Designing a minibinder for the copper chaperone PCu(A)C

How can a small protein grip a surface that mixes positive charges, negative charges and small nonpolar groups? That is the problem at this site on the copper chaperone PCu(A)C from an Acetobacteraceae bacterium, where arginines and acidic residues lie among alanines and a proline. Any polar group that a binder covers gives up some of its contact with water and needs a suitable partner in exchange.

The target sequence, which may be one domain of the protein, is: MRWAAAGFLAASVAAVPAAAEGAIDVSRAWTPAVGQARVDAPIYMTVTNHGDAPDSLVRVRCPADLADATEKHATDRGEGGTAMREVKSLAVPAGGTVTLAPDGSHLMLLNVREPLREGQTFRCSLVFQKAGTIPVEVRVAPGGAKEAP

The starting binder, 75 residues long, is: MKRYYVFLDIPRKYVEYIKRLKKEEGIPFNISQIKNEGEESSISLRIDDEKDAERFLKLALKVPIKDLDVFESEN

Here is the predicted structure of the unmutated complex.
């Protein structure tokens, strides 16, 4: 029986679980540049559920040295404007597409450790309740951007 | 130089075991987040050396882990 010494880490990285049928597609993941550390930075993207059953994004995994934490935020729209709150999950209806965008729900990097400069990329993993873990590459867009670069 | 980002979903009662690996086993890693959700916890951390990452995982796998993700990055 082999146990993986040095190769274990490589195998673990390559073994991102694809427990579901590949029903979830994530595209156009981005964040606007931020010029200073210790501010929050949003992450936006398009999530499409090609399956016939609903799914939910339950966990976001971004590099530990990127920010103090990651959260999922829902945006409530009301007469006084928009308000953001942390949620346990973000639903993606069967056959549906959810756009995480500046005026909607999004992911949040809390208290980024270094400035995020346009042109940088970083990897996160999104964990869906049914589809499992899906890697995404996040691009840093120009500061103030309102749409994917 | 390689960095290893490790993410653990574990029963909450084992969070202190994971935290003790740094002090008691001398494994240098940096925890960025511990999030507790009822009886389950998620831990995000970084390890900056391959052998330290292997030592960490060997010891962490002695407790029941519900999910594990590891990816590496050059810096």
């Amino acid at each position: 029986m082999r146990w993986a010494a040095a190769g274990f880490l490589a195998a673990s990285v390559a073994a991102v679980p694809a427990a579901a049928e590949g029903a979830i597609d994530v595209s156009r993941a981005w964040t606007p540049a931020v010029g200073q550390a210790r501010v929050d930075a949003p992450i936006y993207m398009t999530v499409t559920n090609h399956g016939d059953a609903p799914d939910s994004l339950v966990r976001v995994r971004c590099p530990a040295d990127l920010a103090d934490a990651t959260e999922k935020h829902a945006t409530d729209r009301g007469e006084g404007g928009t308000a953001m709150r942390e949620v346990k999950s973000l639903a993606v209806p069967a056959g549906g597409t959810v756009t995480l965008a500046p005026d909607g729900s999004h992911l949040m990097l809390l208290n980024v450790r270094e400035p995020l400069r346009e042109g940088q990329t970083f990897r996160c993993s999104l964990v869906f309740q049914k589809a499992g873990t899906i890697p995404v590459e996040v691009r840093v867009a120009p500061g103030g951007a309102k749409e994917a670069p | 130089m390689k960095r290893y980002y490790v993410f653990l979903d574990i029963p909450r009662k084992y969070v202190e075991y994971i935290k003790r690996l740094k002090k008691e086993e001398g494994i240098p890693f940096n925890i960025s987040q511990i999030k507790n959700e009822g009886e389950e916890s998620s831990i995000s951390l970084r390890i900056d050396d391959e052998k330290d990452a292997e030592r960490f995982l060997k010891l962490a796998l002695k407790v029941p882990i519900k999910d594990l993700d590891v990816f590496e990055s050059e810096n």

All structures and binding changes here are computed by a model that judges predicted interfaces; none is measured. Each variant is made from the current lead, the best design so far, and compared with it.

1. Binder L61 lies in the second helix and makes no lasting contact with the target. If the binder carries L61M, is its binding predicted to get stronger? No, predicted binding stays about the same. Methionine makes no steady contact either, so exchanging one hydrophobic side chain for another here probably leaves the interface undisturbed. The starting design remains the current lead.

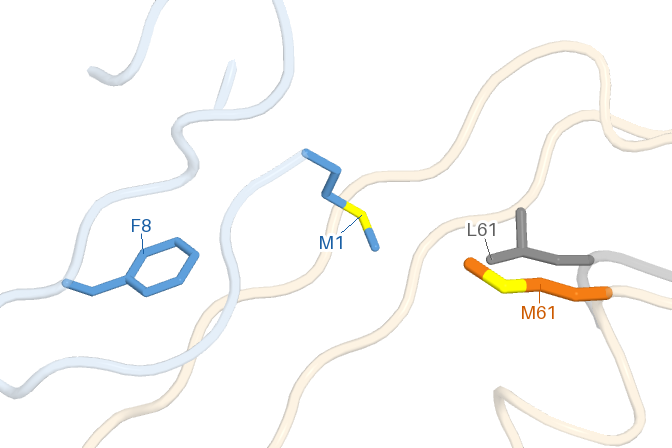
Close-up of L61M with target M1 and F8, showing the old side chain in gray, the new one in orange and target residues in blue. These views use one predicted model apiece and draw its polar contacts as dashes; the description keeps to bonds found in a majority of the models.

2. Binder D9, on the first strand, forms salt bridges with target R59 and R61. What effect does D9S have on computed affinity? It decreases, and the model finds no reliable binding position for the variant. Serine can hydrogen-bond but has no charge, so the likely cost is the loss of one carboxylate that serves two arginines. D9 stays.

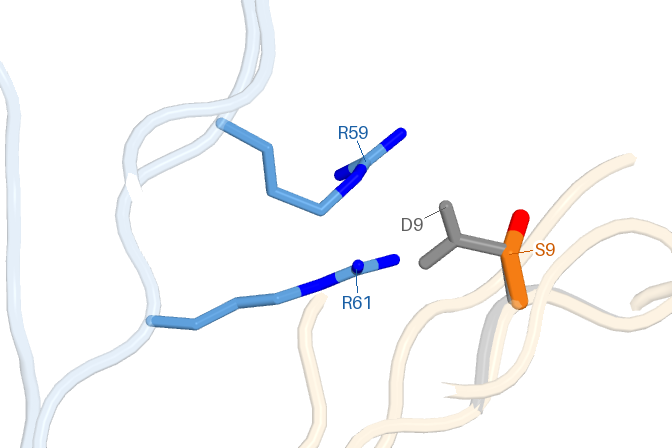
D9S laid onto the earlier design's pose, with target R59 and R61.

3. Binder Y4 is also on the first strand but has no steady partner on the target. Is the predicted effect of Y4F on affinity positive, negative or null? Essentially null. Phenylalanine likewise stays out of the interface, and the missing hydroxyl apparently contributes little. Neighboring side chains on a strand point opposite ways, so sitting on a binding strand need not mean facing the target. The current lead is unchanged.

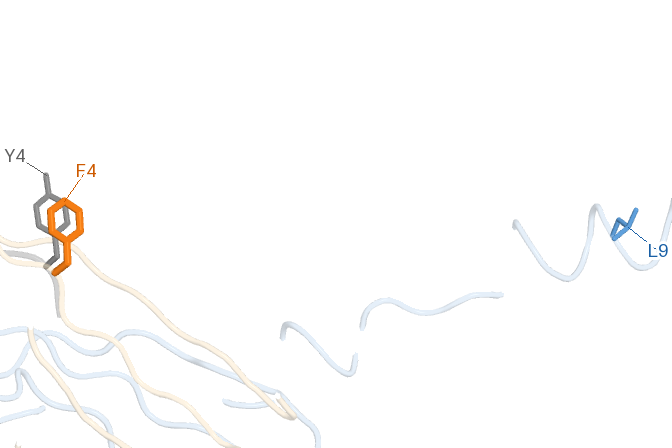
Close-up of Y4F with target L9.

4. Binder S44, on the third strand, just grazes target A64. Is the S44I variant expected to bind better or worse than the current lead? Worse, and its placement on the target becomes uncertain. Isoleucine could in principle offer the alanine a hydrophobic surface, but its branched side chain may need more room than this spot allows. The change is dropped.

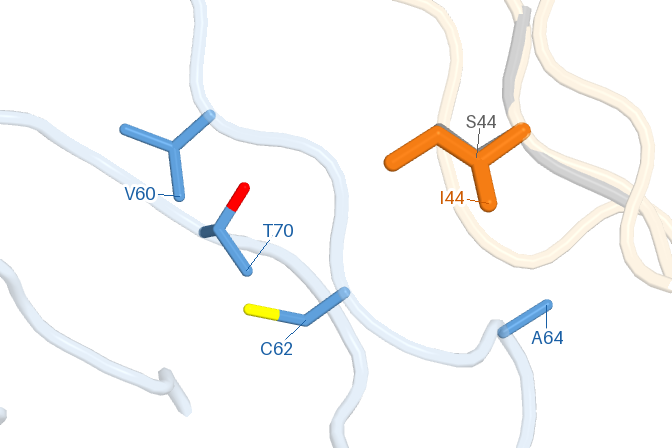
S44I laid onto the earlier design's pose, with target V60, C62, A64 and T70.

5. Binder S32, on the second strand, rests against target A64. Does modelled binding get worse or better with S32Y? Better, most likely. The binder shifts on the target, and tyrosine lies against both A64 and D65. A broad ring with a polar tip plausibly suits this patch, where a methyl group adjoins a carboxylate, and covers more of it than serine can. The S32Y variant becomes the current lead.

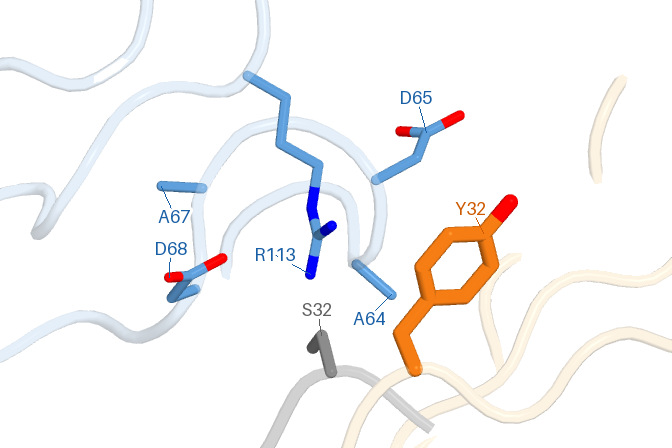
Close-up of S32Y with target A64, D65, A67, D68 and R113.

6. Binder D69, on the fourth strand, leans on target R61 and hydrogen-bonds to target S125. How would you describe the predicted impact of D69N on binding? Strongly negative, with no dependable model of the complex. Asparagine is nearly the same size as aspartate and can still form hydrogen bonds, but it is neutral. This suggests that negative charge matters beside R61, even without a direct salt bridge. The change is not kept.

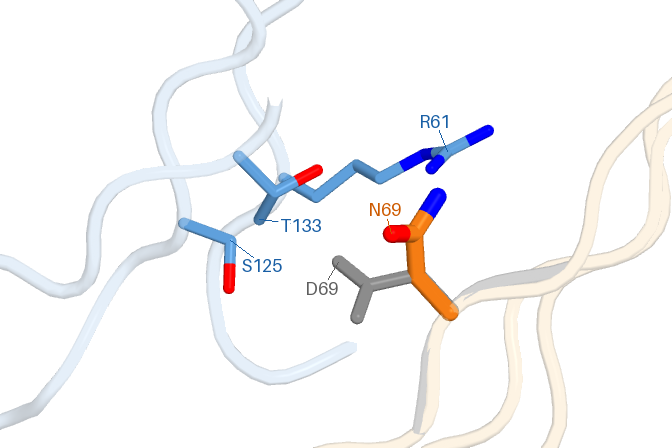
D69N laid onto the earlier design's pose, with target R61, S125 and T133.

7. Binder F7, on the first strand, lies against target R61. Would F7E strengthen predicted binding? No, it is predicted to weaken greatly, and the variant has no well-defined position on the target. An acid next to an arginine can look attractive, but arginine also offers a hydrocarbon stem and a flat face for a ring to cover. Glutamate probably loses that packing and may crowd its charge against the binder's nearby acids. F7 stays.

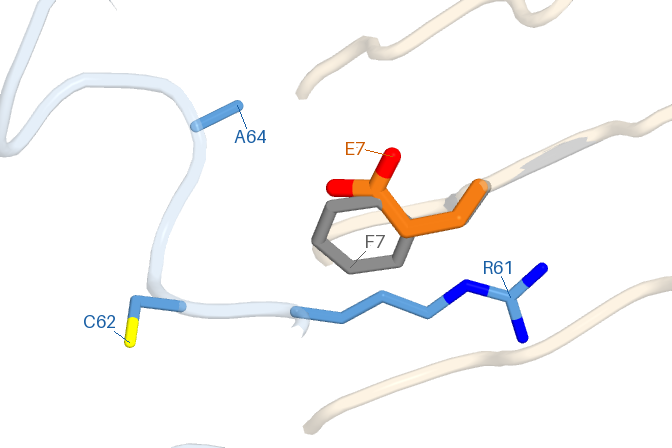
F7E laid onto the earlier design's pose, with target R61, C62 and A64.

8. Binder Y32 covers target A64 and D65. What does Y32I do to computed affinity? Affinity falls steeply, and the model cannot place the binder with confidence. Since the starting design manages with a small serine here, lost bulk is not a sufficient explanation. Isoleucine branches close to the backbone and lacks the hydroxyl that serine and tyrosine share, and either feature may fit poorly beside D65. The current lead keeps its tyrosine.

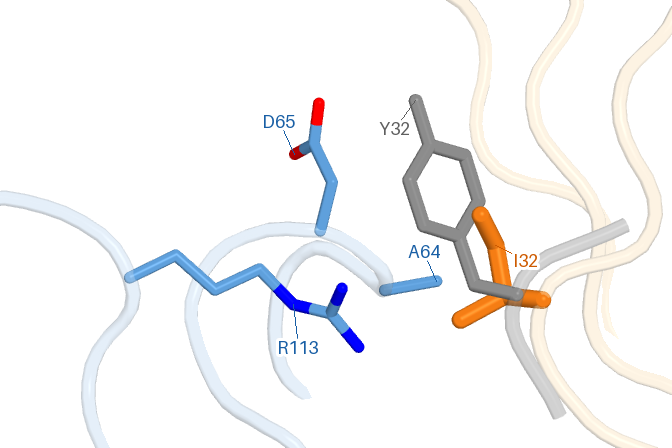
Close-up of Y32I with target A64, D65 and R113.

9. Binder D69 still contacts target R61 and hydrogen-bonds to S125. Is the modelled effect of D69E on affinity positive, negative or null? Positive. Glutamate preserves both contacts and adds salt bridges to target R61 and R123. Its extra methylene group seems to carry the same negative charge within reach of both arginines. D69E joins S32Y in the current lead.

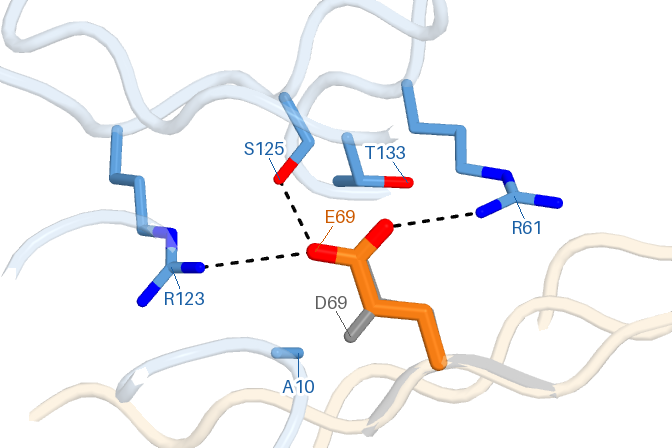
D69E with the old binder laid onto the new pose, near target R61, R123, S125 and T133.

10. In the current lead, binder F7 touches target R61 and C62. Is the F7W variant predicted to bind better or worse? Worse. Tryptophan keeps both contacts and adds a hydrogen bond to the backbone of C62, but the binder shifts on the target. The contacts alone do not explain the loss; perhaps accommodating the larger ring costs more than the new bond returns. The change is set aside.

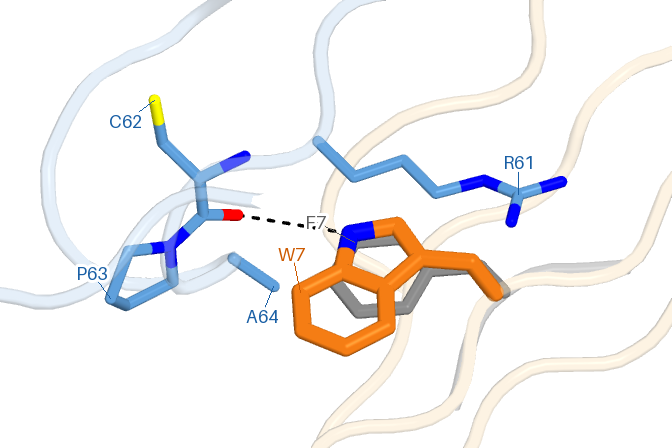
Close-up of F7W with target R61, C62, P63 and A64.

11. Binder S44 now sits snugly against target A64. Does predicted binding get worse or better with S44G? Better, most likely. Glycine itself hardly touches A64, but binder F7 and Q33 both gain contact with that alanine, and Y32 gains a backbone hydrogen bond with target R113. In exchange, F7 loses contact with C62, and E69 loses its salt bridge to R123. Removing the side chain appears to let its neighbors close around A64, which also fits the poorer prediction for isoleucine here. S44G is carried forward.

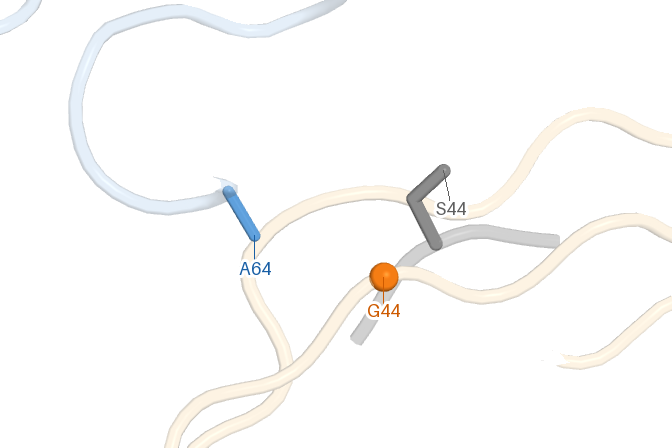
Close-up of S44G with target A64.

12. Binder D67, on the fourth strand, forms a salt bridge with target R61. What impact is D67G expected to have on binding? A large negative one. Glycine makes no steady contact and the binder moves, so that E69 also loses its salt bridge to R61 and binder F71 loses contact with target C62. The aspartate seems to help align this whole strand, and glycine's flexibility may loosen it further. D67 stays.

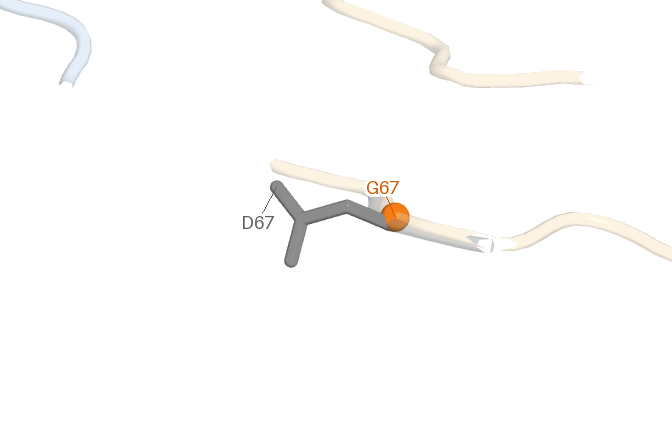
D67G with the old binder laid onto the new pose, and no target residue close enough to be drawn.

13. Binder E69 lies along target R61, forms a salt bridge with it and hydrogen-bonds to S125. If the binder carries E69H, does its computed binding get stronger? No, it becomes much weaker, and no convincing arrangement of the complex emerges. Histidine can form hydrogen bonds, but it is normally neutral or positive. As with asparagine, the absence of negative charge is the likely problem, and the stiff ring may add to it. The current lead stands.

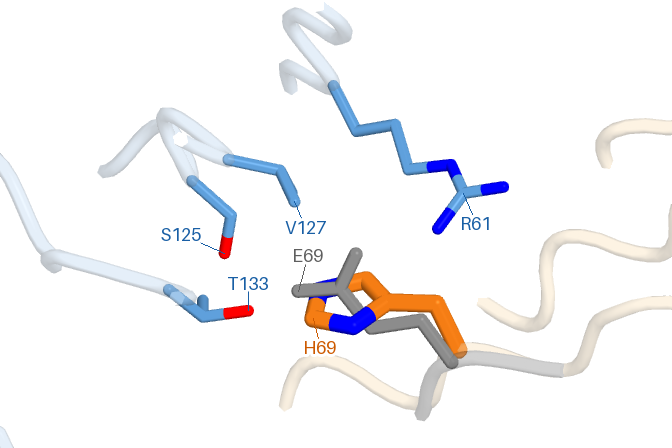
E69H laid onto the earlier design's pose, with target R61, S125, V127 and T133.

14. Binder F71, further along the fourth strand, nestles against target R61, C62, P63 and R123. How does F71V affect predicted affinity? It decreases sharply, leaving the binder without a reliable position. Valine is hydrophobic and well suited to strands, but it is probably too short to span the proline and the arginine side chains as a flat ring does. The change is dropped.

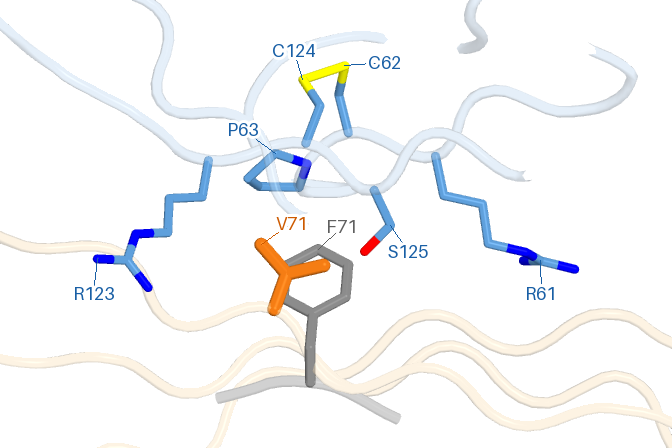
Close-up of F71V with target R61, C62, P63, R123, C124 and S125.

15. Binder E69 retains its salt bridge to target R61 and its hydrogen bond to S125. Is the computed effect of E69S on affinity positive, negative or null? Strongly negative, and the model is unsure where the variant sits. Serine offers a hydroxyl but neither the reach nor the charge of glutamate. Three uncharged side chains of different sizes now trail the acids at this position, which points to charge as the shared requirement. E69 stays.

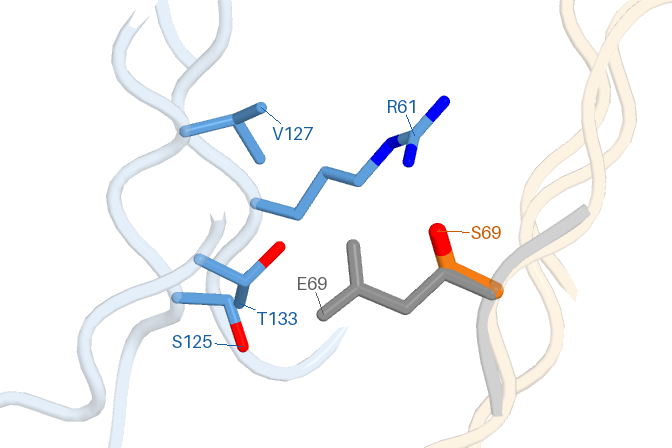
E69S laid onto the earlier design's pose, with target R61, S125, V127 and T133.

16. With S44G in place, binder F7 touches target R61 and A64. Is the F7W variant expected to bind better or worse than this current lead? Better. Tryptophan keeps both contacts and hydrogen-bonds to the backbone of C62. Binder D9 now also rests against target R59, while binder Q33 gives up packing against A64 and gains hydrogen bonds to target T70, including its backbone. The same change lowers predicted affinity in variant 10, and the only sequence difference is S44G. Glycine probably leaves room for the larger ring to make its hydrogen bond without displacing the binder. F7W enters the current lead.

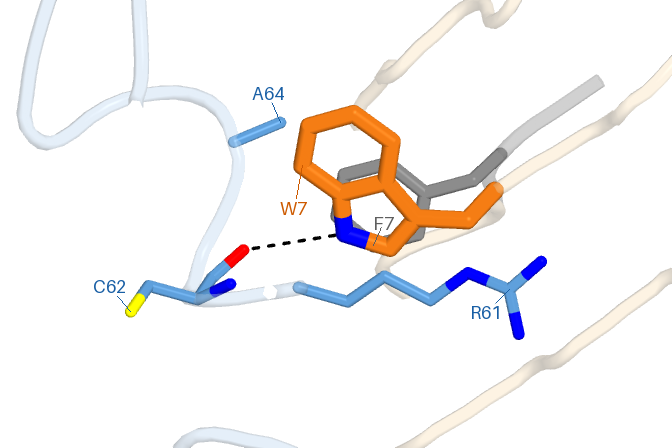
Close-up of F7W with target R61, C62 and A64.

17. Binder D67 continues to pair with target R61. Does modelled binding get worse or better with D67F? Much worse, most likely, and the complex has no trustworthy predicted arrangement. A ring can lie against an arginine, as at binder position 7, but it apparently cannot stand in for this salt bridge. With both glycine and phenylalanine faring badly, the lost carboxylate is the simplest explanation. The change is not kept.

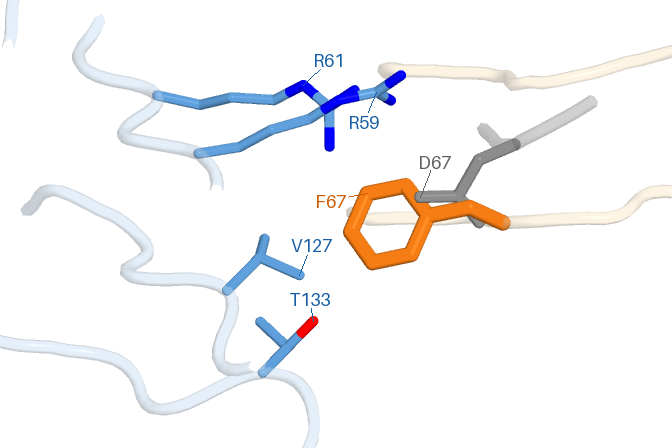
Close-up of D67F with target R59, R61, V127 and T133.

18. Binder Q33, on the second strand, hydrogen-bonds to the backbone of target A64, A67 and T70 and to the T70 side chain, and it lies against target D68 and A69. How would you describe the predicted impact of Q33L on binding? Very unfavorable, with no clear binding position. Leucine is of similar size but lacks the amide that both donates and accepts hydrogen bonds. It probably covers the target's polar groups while leaving them without partners. Q33 stays.

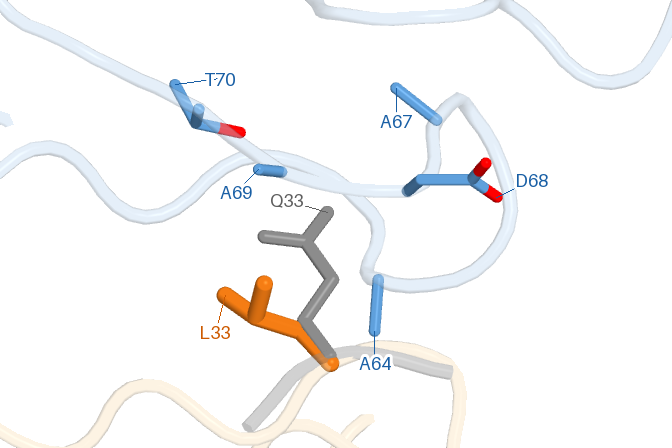
Q33L laid onto the earlier design's pose, with target A64, A67, D68, A69 and T70.

19. Binder F71 now rests on target P63 and R123. Would F71A make predicted binding stronger? No, it is predicted to weaken greatly, and the binder cannot be placed reliably. A methyl group is unlikely to cover either residue well. Together with valine, this suggests that the position needs a large packing surface, although neither variant separates size from aromatic character. The current lead is unchanged.

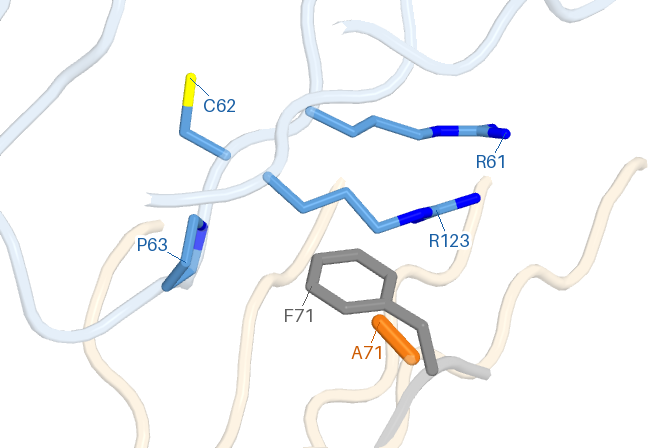
F71A laid onto the earlier design's pose, with target R61, C62, P63 and R123.

The best design overall is variant 16, which carries F7W + S32Y + S44G + D69E. It is predicted to bind far better than the starting binder, and its interface is modelled with confidence.

Its sequence is: MKRYYVWLDIPRKYVEYIKRLKKEEGIPFNIYQIKNEGEESSIGLRIDDEKDAERFLKLALKVPIKDLEVFESEN

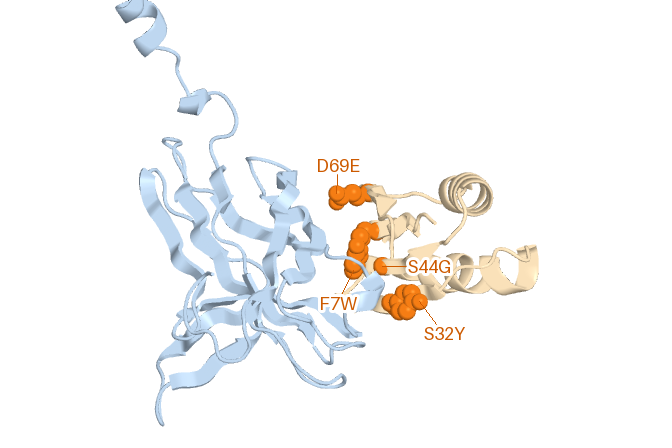
The whole final complex, with the target in pale blue, the binder in pale orange and the side chains that differ from the start as orange spheres.

What does this target want from a binder? The predictions favor acids facing its arginines. Binder D9 pairs with target R59 and R61, and binder D67 with R61. Binder E69 hydrogen-bonds to S125 and, in the final model, once again bridges both R61 and R123. Every uncharged replacement tried at these three positions lowers predicted affinity, and position 69 does better with glutamate than with aspartate.

The predictions also favor broad rings over the target stretch from R61 to D65. Binder W7 covers R61 and A64 and hydrogen-bonds to the backbone of C62, Y32 lies against A64, D65 and R113, and F71 covers P63 and R123. Glycine is preferred at binder position 44, and tryptophan at 7 helps only once that glycine is present. At position 33, glutamine suits the exposed backbone groups and T70.

Binder R3 and R46 form salt bridges with target D65, binder Y5 lies across P63, A64 and D65, and binder K35 pairs with target E71 and E86. No variant tests these residues, nor binder E37, which sits near the like charge of E86. Conservative changes at binder positions 4 and 61 make little predicted difference. The models argue against neutralizing the three arginine-facing acids, putting glutamate at 7, shrinking F71, adding bulk at 44, or placing isoleucine at 32 or leucine at 33.